# Mutating an antibody Fv against a tautomerase family protein

The site on this tautomerase family protein from Pseudomonadota poses a mixed chemical problem. Its helices and loops place acidic and amide groups beside nonpolar side chains, so a binder must cover greasy surface while compensating any polar group it takes out of water.

Target sequence: MPLVRISLLRGKSRAYRNAIAENVYQALRERFNVPEDDRFMVITEHDPEELIFSRSYMGMARTDDFVLIQLTVSNTRTQAQKNALYARIVERLQQDPGIAPDDVMISLVEGDKGNWSFGQGLAQYVM

Starting Fv: VH: EVQLVQSGAEVKKPGSSVKVSCKASGGDFRQHYMSWVRQAPGQGLEWMGVILPMFGTTDYAQKFQGRVTITADESTSTAYMELSSLRSEDTAVYYCARMNYSTSSDEPSYWGQGTLVTVSS VL: NFMLTQPHSVSESPGKTVTISCTRSSGDIKAWGVQWYQQRPGSAPTTVIYRGDKRPSGVPDRFSGSIDSSSNSASLTISGLKTEDEADYYCQSIDAVTQSFVFGGGTKLTVL

The two are predicted to dock like this:
Amino acid sequence: MPLVRISLLRGKSRAYRNAIAENVYQALRERFNVPEDDRFMVITEHDPEELIFSRSYMGMARTDDFVLIQLTVSNTRTQAQKNALYARIVERLQQDPGIAPDDVMISLVEGDKGNWSFGQGLAQYVM
Amino acid sequence: EVQLVQSGAEVKKPGSSVKVSCKASGGDFRQHYMSWVRQAPGQGLEWMGVILPMFGTTDYAQKFQGRVTITADESTSTAYMELSSLRSEDTAVYYCARMNYSTSSDEPSYWGQGTLVTVSS
Amino acid sequence: NFMLTQPHSVSESPGKTVTISCTRSSGDIKAWGVQWYQQRPGSAPTTVIYRGDKRPSGVPDRFSGSIDSSSNSASLTISGLKTEDEADYYCQSIDAVTQSFVFGGGTKLTVL
Repeated sequence: MPLVRISLLRGKSRAYRNAIAENVYQALRERFNVPEDDRFMVITEHDPEELIFSRSYMGMARTDDFVLIQLTVSNTRTQAQKNALYARIVERLQQDPGIAPDDVMISLVEGDKGNWSFGQGLAQYVM
Repeated sequence: EVQLVQSGAEVKKPGSSVKVSCKASGGDFRQHYMSWVRQAPGQGLEWMGVILPMFGTTDYAQKFQGRVTITADESTSTAYMELSSLRSEDTAVYYCARMNYSTSSDEPSYWGQGTLVTVSS
Repeated sequence: NFMLTQPHSVSESPGKTVTISCTRSSGDIKAWGVQWYQQRPGSAPTTVIYRGDKRPSGVPDRFSGSIDSSSNSASLTISGLKTEDEADYYCQSIDAVTQSFVFGGGTKLTVL
């Protein structure tokens, strides 16, 4: 169960934003074997005062096309699988909608099965 | 702008170790990856490994795993590569290089002048 | 994990144009970029093209680079060949999964 939050600056078209969401989801399917209906994503646009990021941290050359992708996933994957996911997201986003790799920042947070409640106030994965 | 200056040539016996230094100037040493690349006589460029000085994190090519140790000293802006259990086929020129991971940066890669290491009996 | 494939050697006459290819076996060459290095005998490599098509300051404009996404390849083109261009040329890209740098096997350019 990946939960995905995508943050970018205001000013991109719906098609652009949908391309980001679709390609992140497809990368999760390809590299984390996420099932077809296991799709939970939030896209938020920000004014410049509300999305603050370094243009140059770790030698990056970032632009206003910067996108922050936050992933909450189960703690069942190796570092190699995570690296493959990061790489695949970047490849897909550079192809469509055309975001440079330096503009794609990914933060991944892992949790145990008990850290999800899908509804009803219950932890379905540990029942 | 970025300059990489390596230690001088060395002659070593088989079974010994060599430690090559690479002093960087003109940049933020701790936040940039430093690679080591070697070239045997008449051969191509062979990537050995990399360090990120900020965290001391390293990654080594499979061929050198267990024989190579890459370190960095932030206080002197110097990276080091140590290769142990030397064999005659380790005779090569060893380069440090600041290779660019960024696909959007206006900075090219920077190379040290190279250090000849000769392994002979 | 991938390979960069270059021709072993190329030759051409002074004043002519040569193209050196670099084909990436897997992963998108456009996404990860390509560096091109020139190495003259007895010298350290120097960058002649970065990010597939950019020239560092001081590199003559007769050096150019391009990316062909359909063949997943990069090309280094040298026009108006001079005898001083006789060197070994290497392409290089990034393996994002292993977080390593990968070199092509090198191409020996002979200017006849």

All structures and binding changes described here are computed predictions, not observations. Numbering is sequential along each chain. Binder residues carry VH or VL, and unprefixed residues belong to the target. Each step is made on, and compared with, the template, meaning the best design so far.

## Step 1: VH p.Ser105Asp and VL p.Lys30Asn

Carrying VH p.Ser105Asp and VL p.Lys30Asn, the binder forms a predicted interaction weaker than that of the template. Originally, VH Ser105 grazes Ala61 and Asp102, and the VL Lys30 backbone hydrogen-bonds to Gln94. The variant cannot be placed reliably, so repulsion between the new carboxylate and Asp102 is only a possibility. The starting design remains the template.

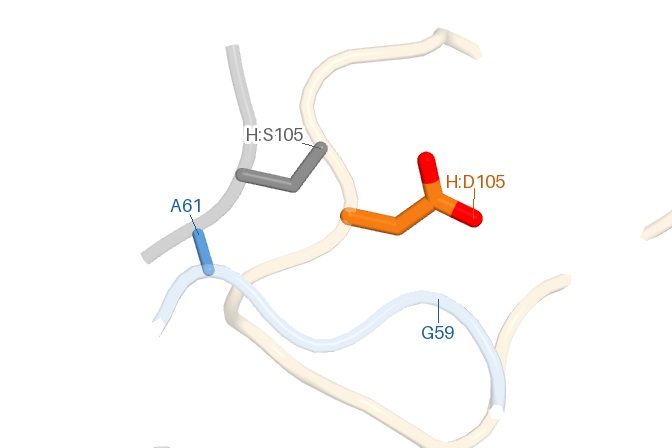
VH p.Ser105Asp is shown with target Gly59 and Ala61, with the old side chain gray, the new one orange and target residues blue. These views use one predicted model apiece and draw its polar contacts as dashes; the discussion ignores those that don't recur across predictions.

## Step 2: VL p.Ala31Ile, p.Lys54Asn and p.Phe101Trp

Under VL p.Ala31Ile, p.Lys54Asn and p.Phe101Trp, the predicted affinity moves downward. VL Ala31 rests against Glu91, while the other two positions make no lasting target contact. No dependable arrangement emerges for the variant, so the contacts leave the loss unexplained. The template stands.

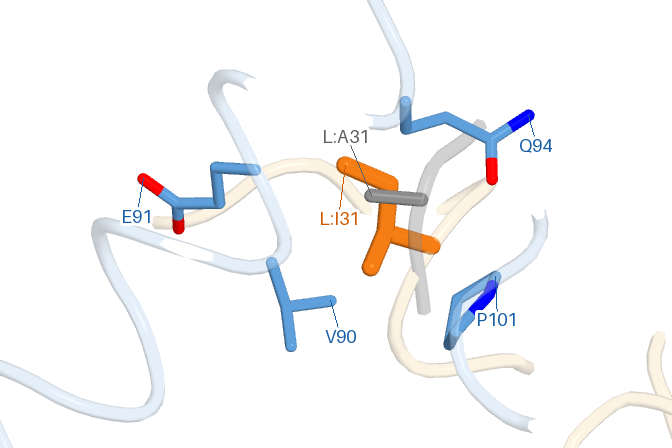
VL p.Ala31Ile is shown with target Val90, Glu91, Gln94 and Pro101.

## Step 3: VH p.Gln31Asn and VL p.Ala31Val

The variant with VH p.Gln31Asn and VL p.Ala31Val shows far better predicted binding. VH Gln31, in CDR-H1, only brushes Tyr57 and Met58. The asparagine hydrogen-bonds to the backbone of Ser56 and Met58, and its own backbone bonds with that of Gly59. An amide one methylene shorter apparently suits the spacing of this loop.

VL Val31 keeps the alanine's contact with Glu91 and extends to Gln94, although VL Asp28 and VL Val97 lose their packing against Glu91 and Ala84, respectively. Neither mutation is tested alone, so they share the credit, and both enter the template.

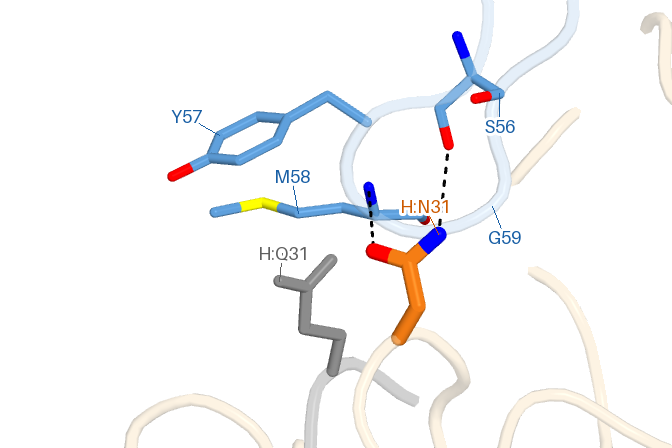
VH p.Gln31Asn is shown with target Ser56, Tyr57, Met58 and Gly59.

## Step 4: VH p.His32Phe and p.Tyr33Leu

For this binder, VH p.His32Phe with p.Tyr33Leu greatly hinders predicted binding. VH Phe32 skims Gly59 as the histidine does, while VH Leu33 gives up the tyrosine's light contact with Met58. VL Val97 regains Ala84, but VH Asn31 loses its hydrogen bonds to the loop, suggesting that its neighbours help position it. Both mutations are dropped.

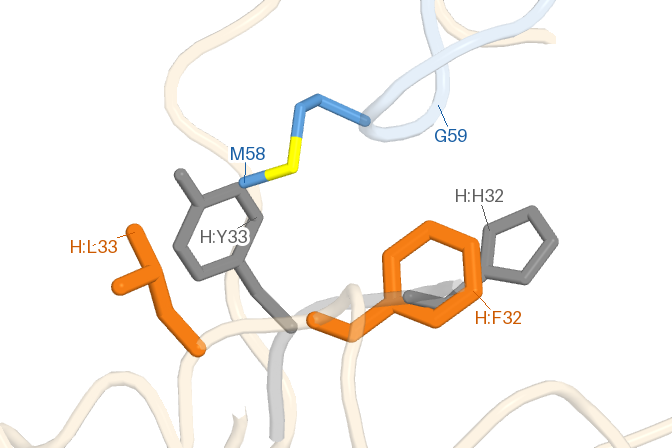
VH p.His32Phe and p.Tyr33Leu are shown with target Met58 and Gly59.

## Step 5: VH p.Asn31Thr and p.Tyr33Arg

With VH p.Asn31Thr and p.Tyr33Arg, modelled binding suffers badly. VH Thr31 lies against Met58 without the amide's hydrogen bonds, and VH Arg33 finds no steady partner. VL Val97 recovers Ala84, but VH Met54 leaves Tyr57, VH Phe55 leaves Met58, and the VL Asp28 backbone releases Glu91. The disturbance thus reaches both chains, and the template is retained.

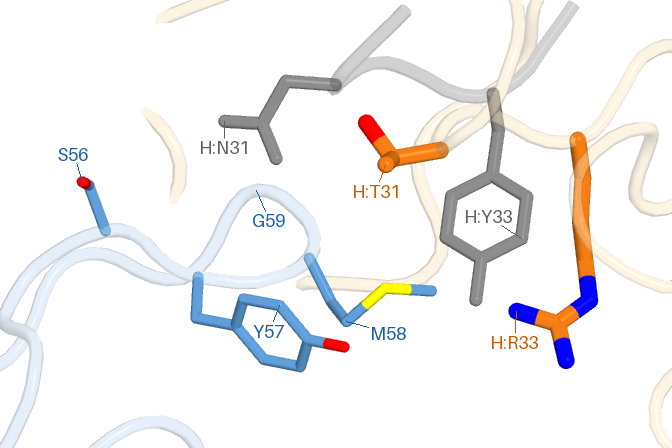
VH p.Asn31Thr and p.Tyr33Arg are shown with target Ser56 through Gly59.

## Step 6: VH p.Asn31Gln and VL p.Gln99Pro

VH p.Asn31Gln with VL p.Gln99Pro is flagged for a large predicted affinity loss. The variant has no trustworthy placement. Restoring glutamine plausibly forfeits the loop hydrogen bonds, but proline may also distort CDR-L3, where VL Gln99 lightly meets Asn83. Neither mutation is kept.

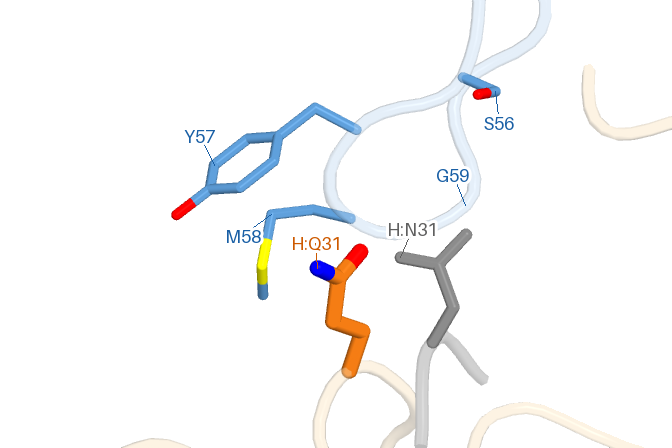
VH p.Asn31Gln is shown with target Ser56 through Gly59.

## Step 7: VH p.Asn31Val and p.Ser104Leu

Carrying VH p.Asn31Val and p.Ser104Leu, the binder is expected to interact far more weakly than the template. Valine has no side-chain group to bond with the loop backbone, and leucine puts nonpolar bulk where VH Ser104 fits against Asp102. Either could be costly, although the variant's geometry is uncertain. The template stays.

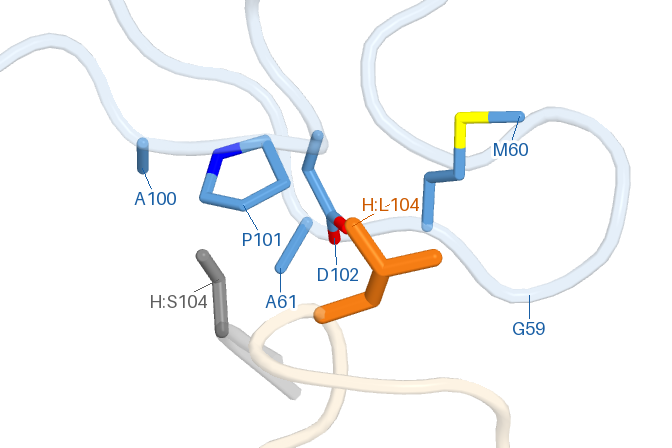
VH p.Ser104Leu, overlaid on the template's pose, is shown with target Gly59 through Ala61 and Ala100 through Asp102.

## Step 8: VH p.Asn31Tyr and VL p.Asp28Asn

Under VH p.Asn31Tyr and VL p.Asp28Asn, the computed affinity falls. VL Asn28 preserves the backbone hydrogen bond to Glu91, and VL Val97 regains Ala84. VH Tyr31, however, merely grazes Met58, making the lost bonds to Ser56, Met58 and Gly59 the likelier cause. The pair is discarded.

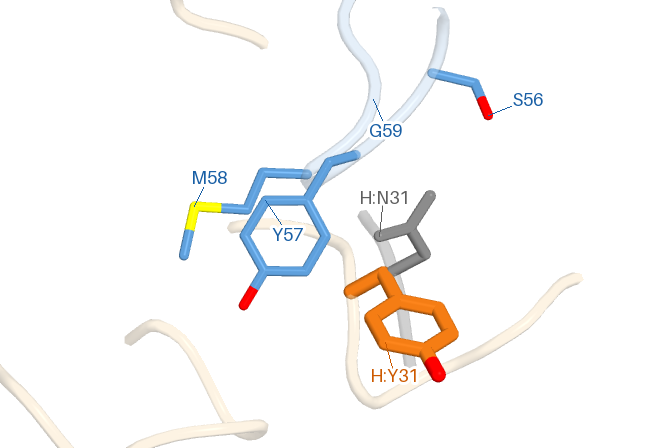
VH p.Asn31Tyr is shown with target Ser56 through Gly59.

## Step 9: VH p.His32Ser and p.Asn100Thr

The variant with VH p.His32Ser and p.Asn100Thr shows essentially unchanged predicted binding. Both original residues only skim Gly59. VH Thr100 still does, VH Ser32 does not, and VH Phe55 gains contact with Tyr57. This tolerance suggests that the loss in step 4 stems from the added phenyl ring or the missing tyrosine, more than from a need for histidine. The template is not replaced.

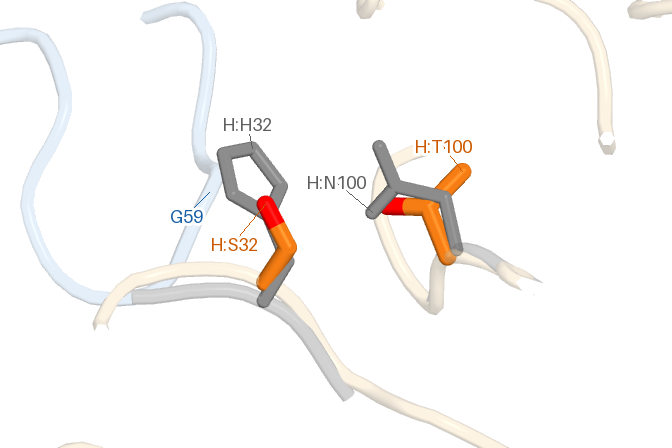
VH p.Asn100Thr and p.His32Ser are shown with target Gly59.

## Step 10: VH p.Thr103Gln and VL p.Val31Leu

For this binder, VH p.Thr103Gln with VL p.Val31Leu severely hinders modelled binding. In the template, VH Thr103 brushes Pro101 and Asp102, and VL Val31 sits against Glu91 and Gln94. Both replacements are longer and might crowd the helical surface, but no reliable structure confirms this. Neither is adopted.

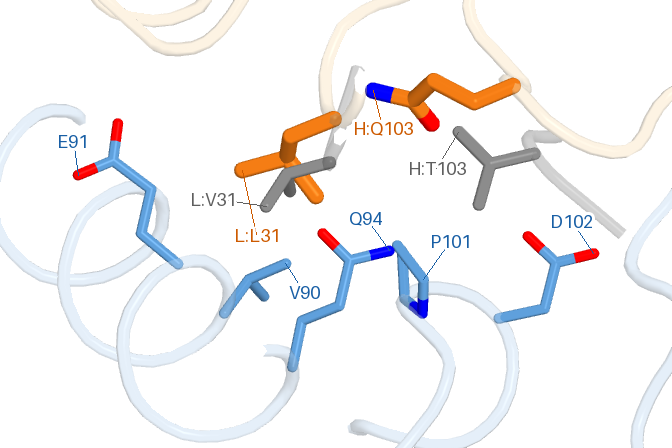
VL p.Val31Leu and VH p.Thr103Gln are shown with target Val90, Glu91, Gln94, Pro101 and Asp102.

## Step 11: VH p.Leu52Tyr, VH p.Thr103Val and VL p.Val97Trp

With VH p.Leu52Tyr, VH p.Thr103Val and VL p.Val97Trp, predicted binding suffers heavily. VH Leu52 normally leans on Met58, and the VL Val97 backbone bonds to Asn83. Large aromatic rings may not fit at these positions, and VH Thr103 also loses its hydroxyl near Asp102. The variant's placement is unresolved, and the template holds.

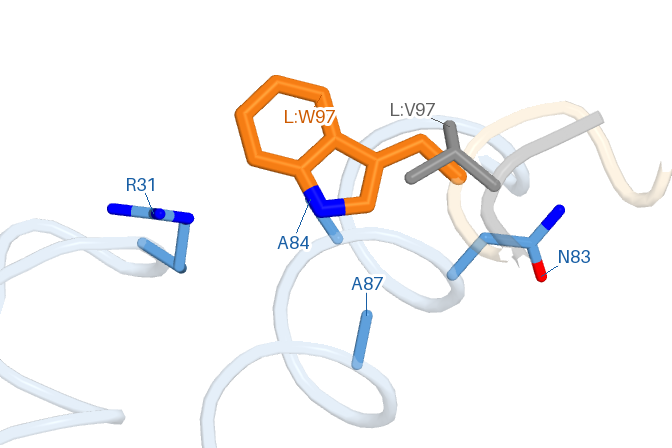
VL p.Val97Trp is shown with target Arg31, Asn83, Ala84 and Ala87.

## Step 12: VL p.Asp28Arg and p.Ala96Leu

VL p.Asp28Arg with p.Ala96Leu is flagged for a steep drop in computed affinity. VL Asp28 bonds to Glu91 through its backbone, and VL Ala96 just reaches Ala87. Arginine could in principle pair with Glu91, but the variant yields no credible complex. Crowding by leucine near Ala87 is one possible cause. Both mutations are set aside.

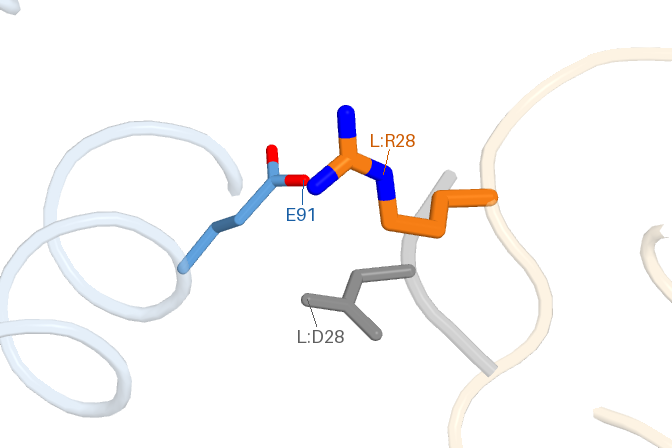
VL p.Asp28Arg is shown with target Glu91.

## Step 13: VH p.Ser102Tyr, p.Ser104Met and p.Ser105Arg

Carrying VH p.Ser102Tyr, p.Ser104Met and p.Ser105Arg, the binder forms a much weaker predicted interaction than the template. These CDR-H3 serines gather around Asp102: VH Ser102 hydrogen-bonds to it, VH Ser104 lies against it, and VH Ser105 grazes it. Small hydroxyl side chains suit a close approach to a carboxylate, which bulky replacements probably obstruct, although their positions are uncertain. The serines stay.

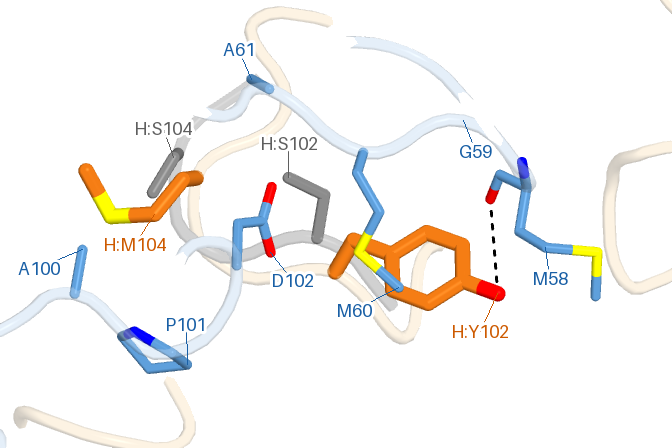
VH p.Ser102Tyr and p.Ser104Met are shown with target Met58 through Ala61 and Ala100 through Asp102.

## Step 14: VH p.Asn31Glu, VL p.Ala96Leu and VL p.Gln99Tyr

Under VH p.Asn31Glu, VL p.Ala96Leu and VL p.Gln99Tyr, the expected affinity moves sharply downward. Unlike asparagine, a charged glutamate side chain cannot donate a hydrogen bond to backbone carbonyls. The VL mutations also enlarge residues that lightly meet Ala87 and Asn83. Without a dependable structure these explanations remain inferences, and the template is unchanged.

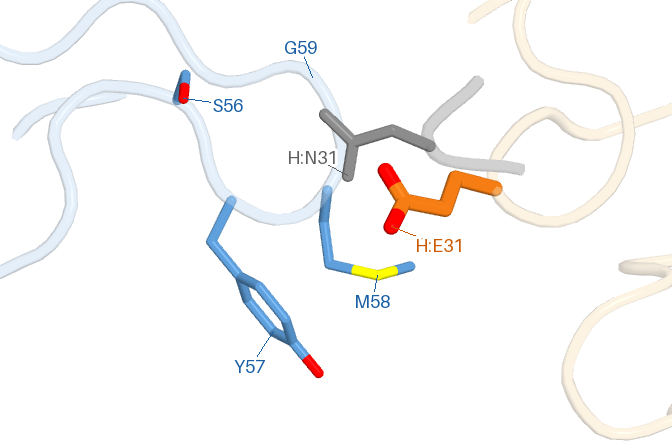
VH p.Asn31Glu is shown with target Ser56 through Gly59.

## Step 15: VH p.Leu52Val, VH p.Met54Leu and VL p.Val97Glu

The variant with VH p.Leu52Val, VH p.Met54Leu and VL p.Val97Glu shows better predicted binding. The smaller VH Val52 eases away from Met58 while VH Tyr33 settles against it, perhaps using the freed space. VH Leu54 maintains the contact with Tyr57.

VL Glu97 keeps the backbone bond to Asn83 and adds packing against Ala84. At Glu91, VL Asp28 gains packing as VL Trp32 loses it. The improvement cannot be assigned to any single mutation, and all three enter the template.

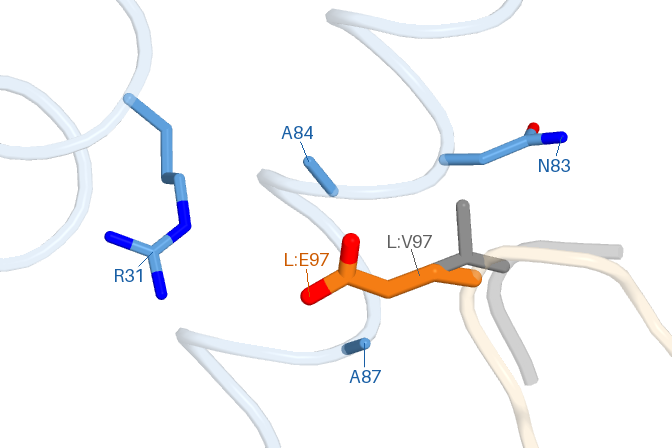
VL p.Val97Glu is shown with target Arg31, Asn83, Ala84 and Ala87.

## The resulting design

The best design overall comes from step 15 and combines VH p.Gln31Asn, p.Leu52Val and p.Met54Leu with VL p.Ala31Val and p.Val97Glu. It is predicted to bind far better than the starting Fv, with moderate confidence in the modelled interface.

Final Fv: VH: EVQLVQSGAEVKKPGSSVKVSCKASGGDFRNHYMSWVRQAPGQGLEWMGVIVPLFGTTDYAQKFQGRVTITADESTSTAYMELSSLRSEDTAVYYCARMNYSTSSDEPSYWGQGTLVTVSS VL: NFMLTQPHSVSESPGKTVTISCTRSSGDIKVWGVQWYQQRPGSAPTTVIYRGDKRPSGVPDRFSGSIDSSSNSASLTISGLKTEDEADYYCQSIDAETQSFVFGGGTKLTVL

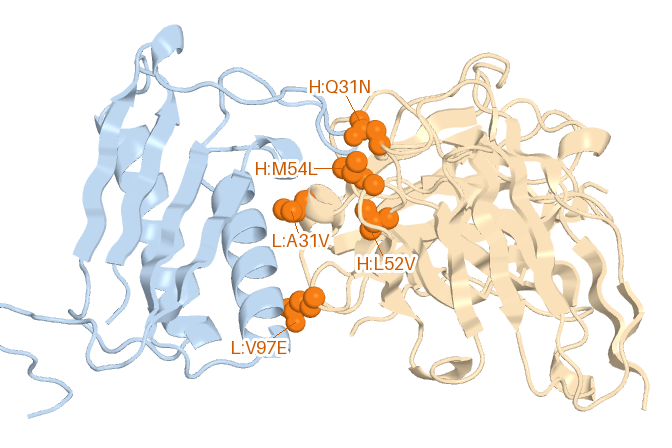
The whole final complex is shown with the target pale blue, the binder pale orange and side chains that differ from the start as orange spheres.

## What this target wants from a binder

At the loop from Ser56 to Gly59, the predictions favor a short amide that bonds to the backbone, supplied by VH Asn31. Every variant replacing it with threonine, glutamine, valine, tyrosine or glutamate fares worse, although each also carries other changes. Aromatic and aliphatic groups cover the loop's side chains, with VH Tyr33 and VH Phe55 on Met58 and VH Leu54 on Tyr57.

Along the helices, the predictions favor compact VL Val31 against Glu91 and Gln94, and VL Trp32 covering Ala87 and Val90 while hydrogen-bonding to Glu91. VL Asp28 and VL Glu97 bond to Glu91 and Asn83 through their backbones, so a need for their charges is not established, though VL Asp28 also bonds to Gln95. Asp102 is met by small hydroxyl residues, VH Ser102 and VH Ser104.

The changes to avoid, as far as combined mutations can show, are removing the VH Asn31 amide, replacing VH Tyr33, and adding bulk at VH positions 102 to 105, at VL positions 96 and 97, or beyond valine at VL position 31.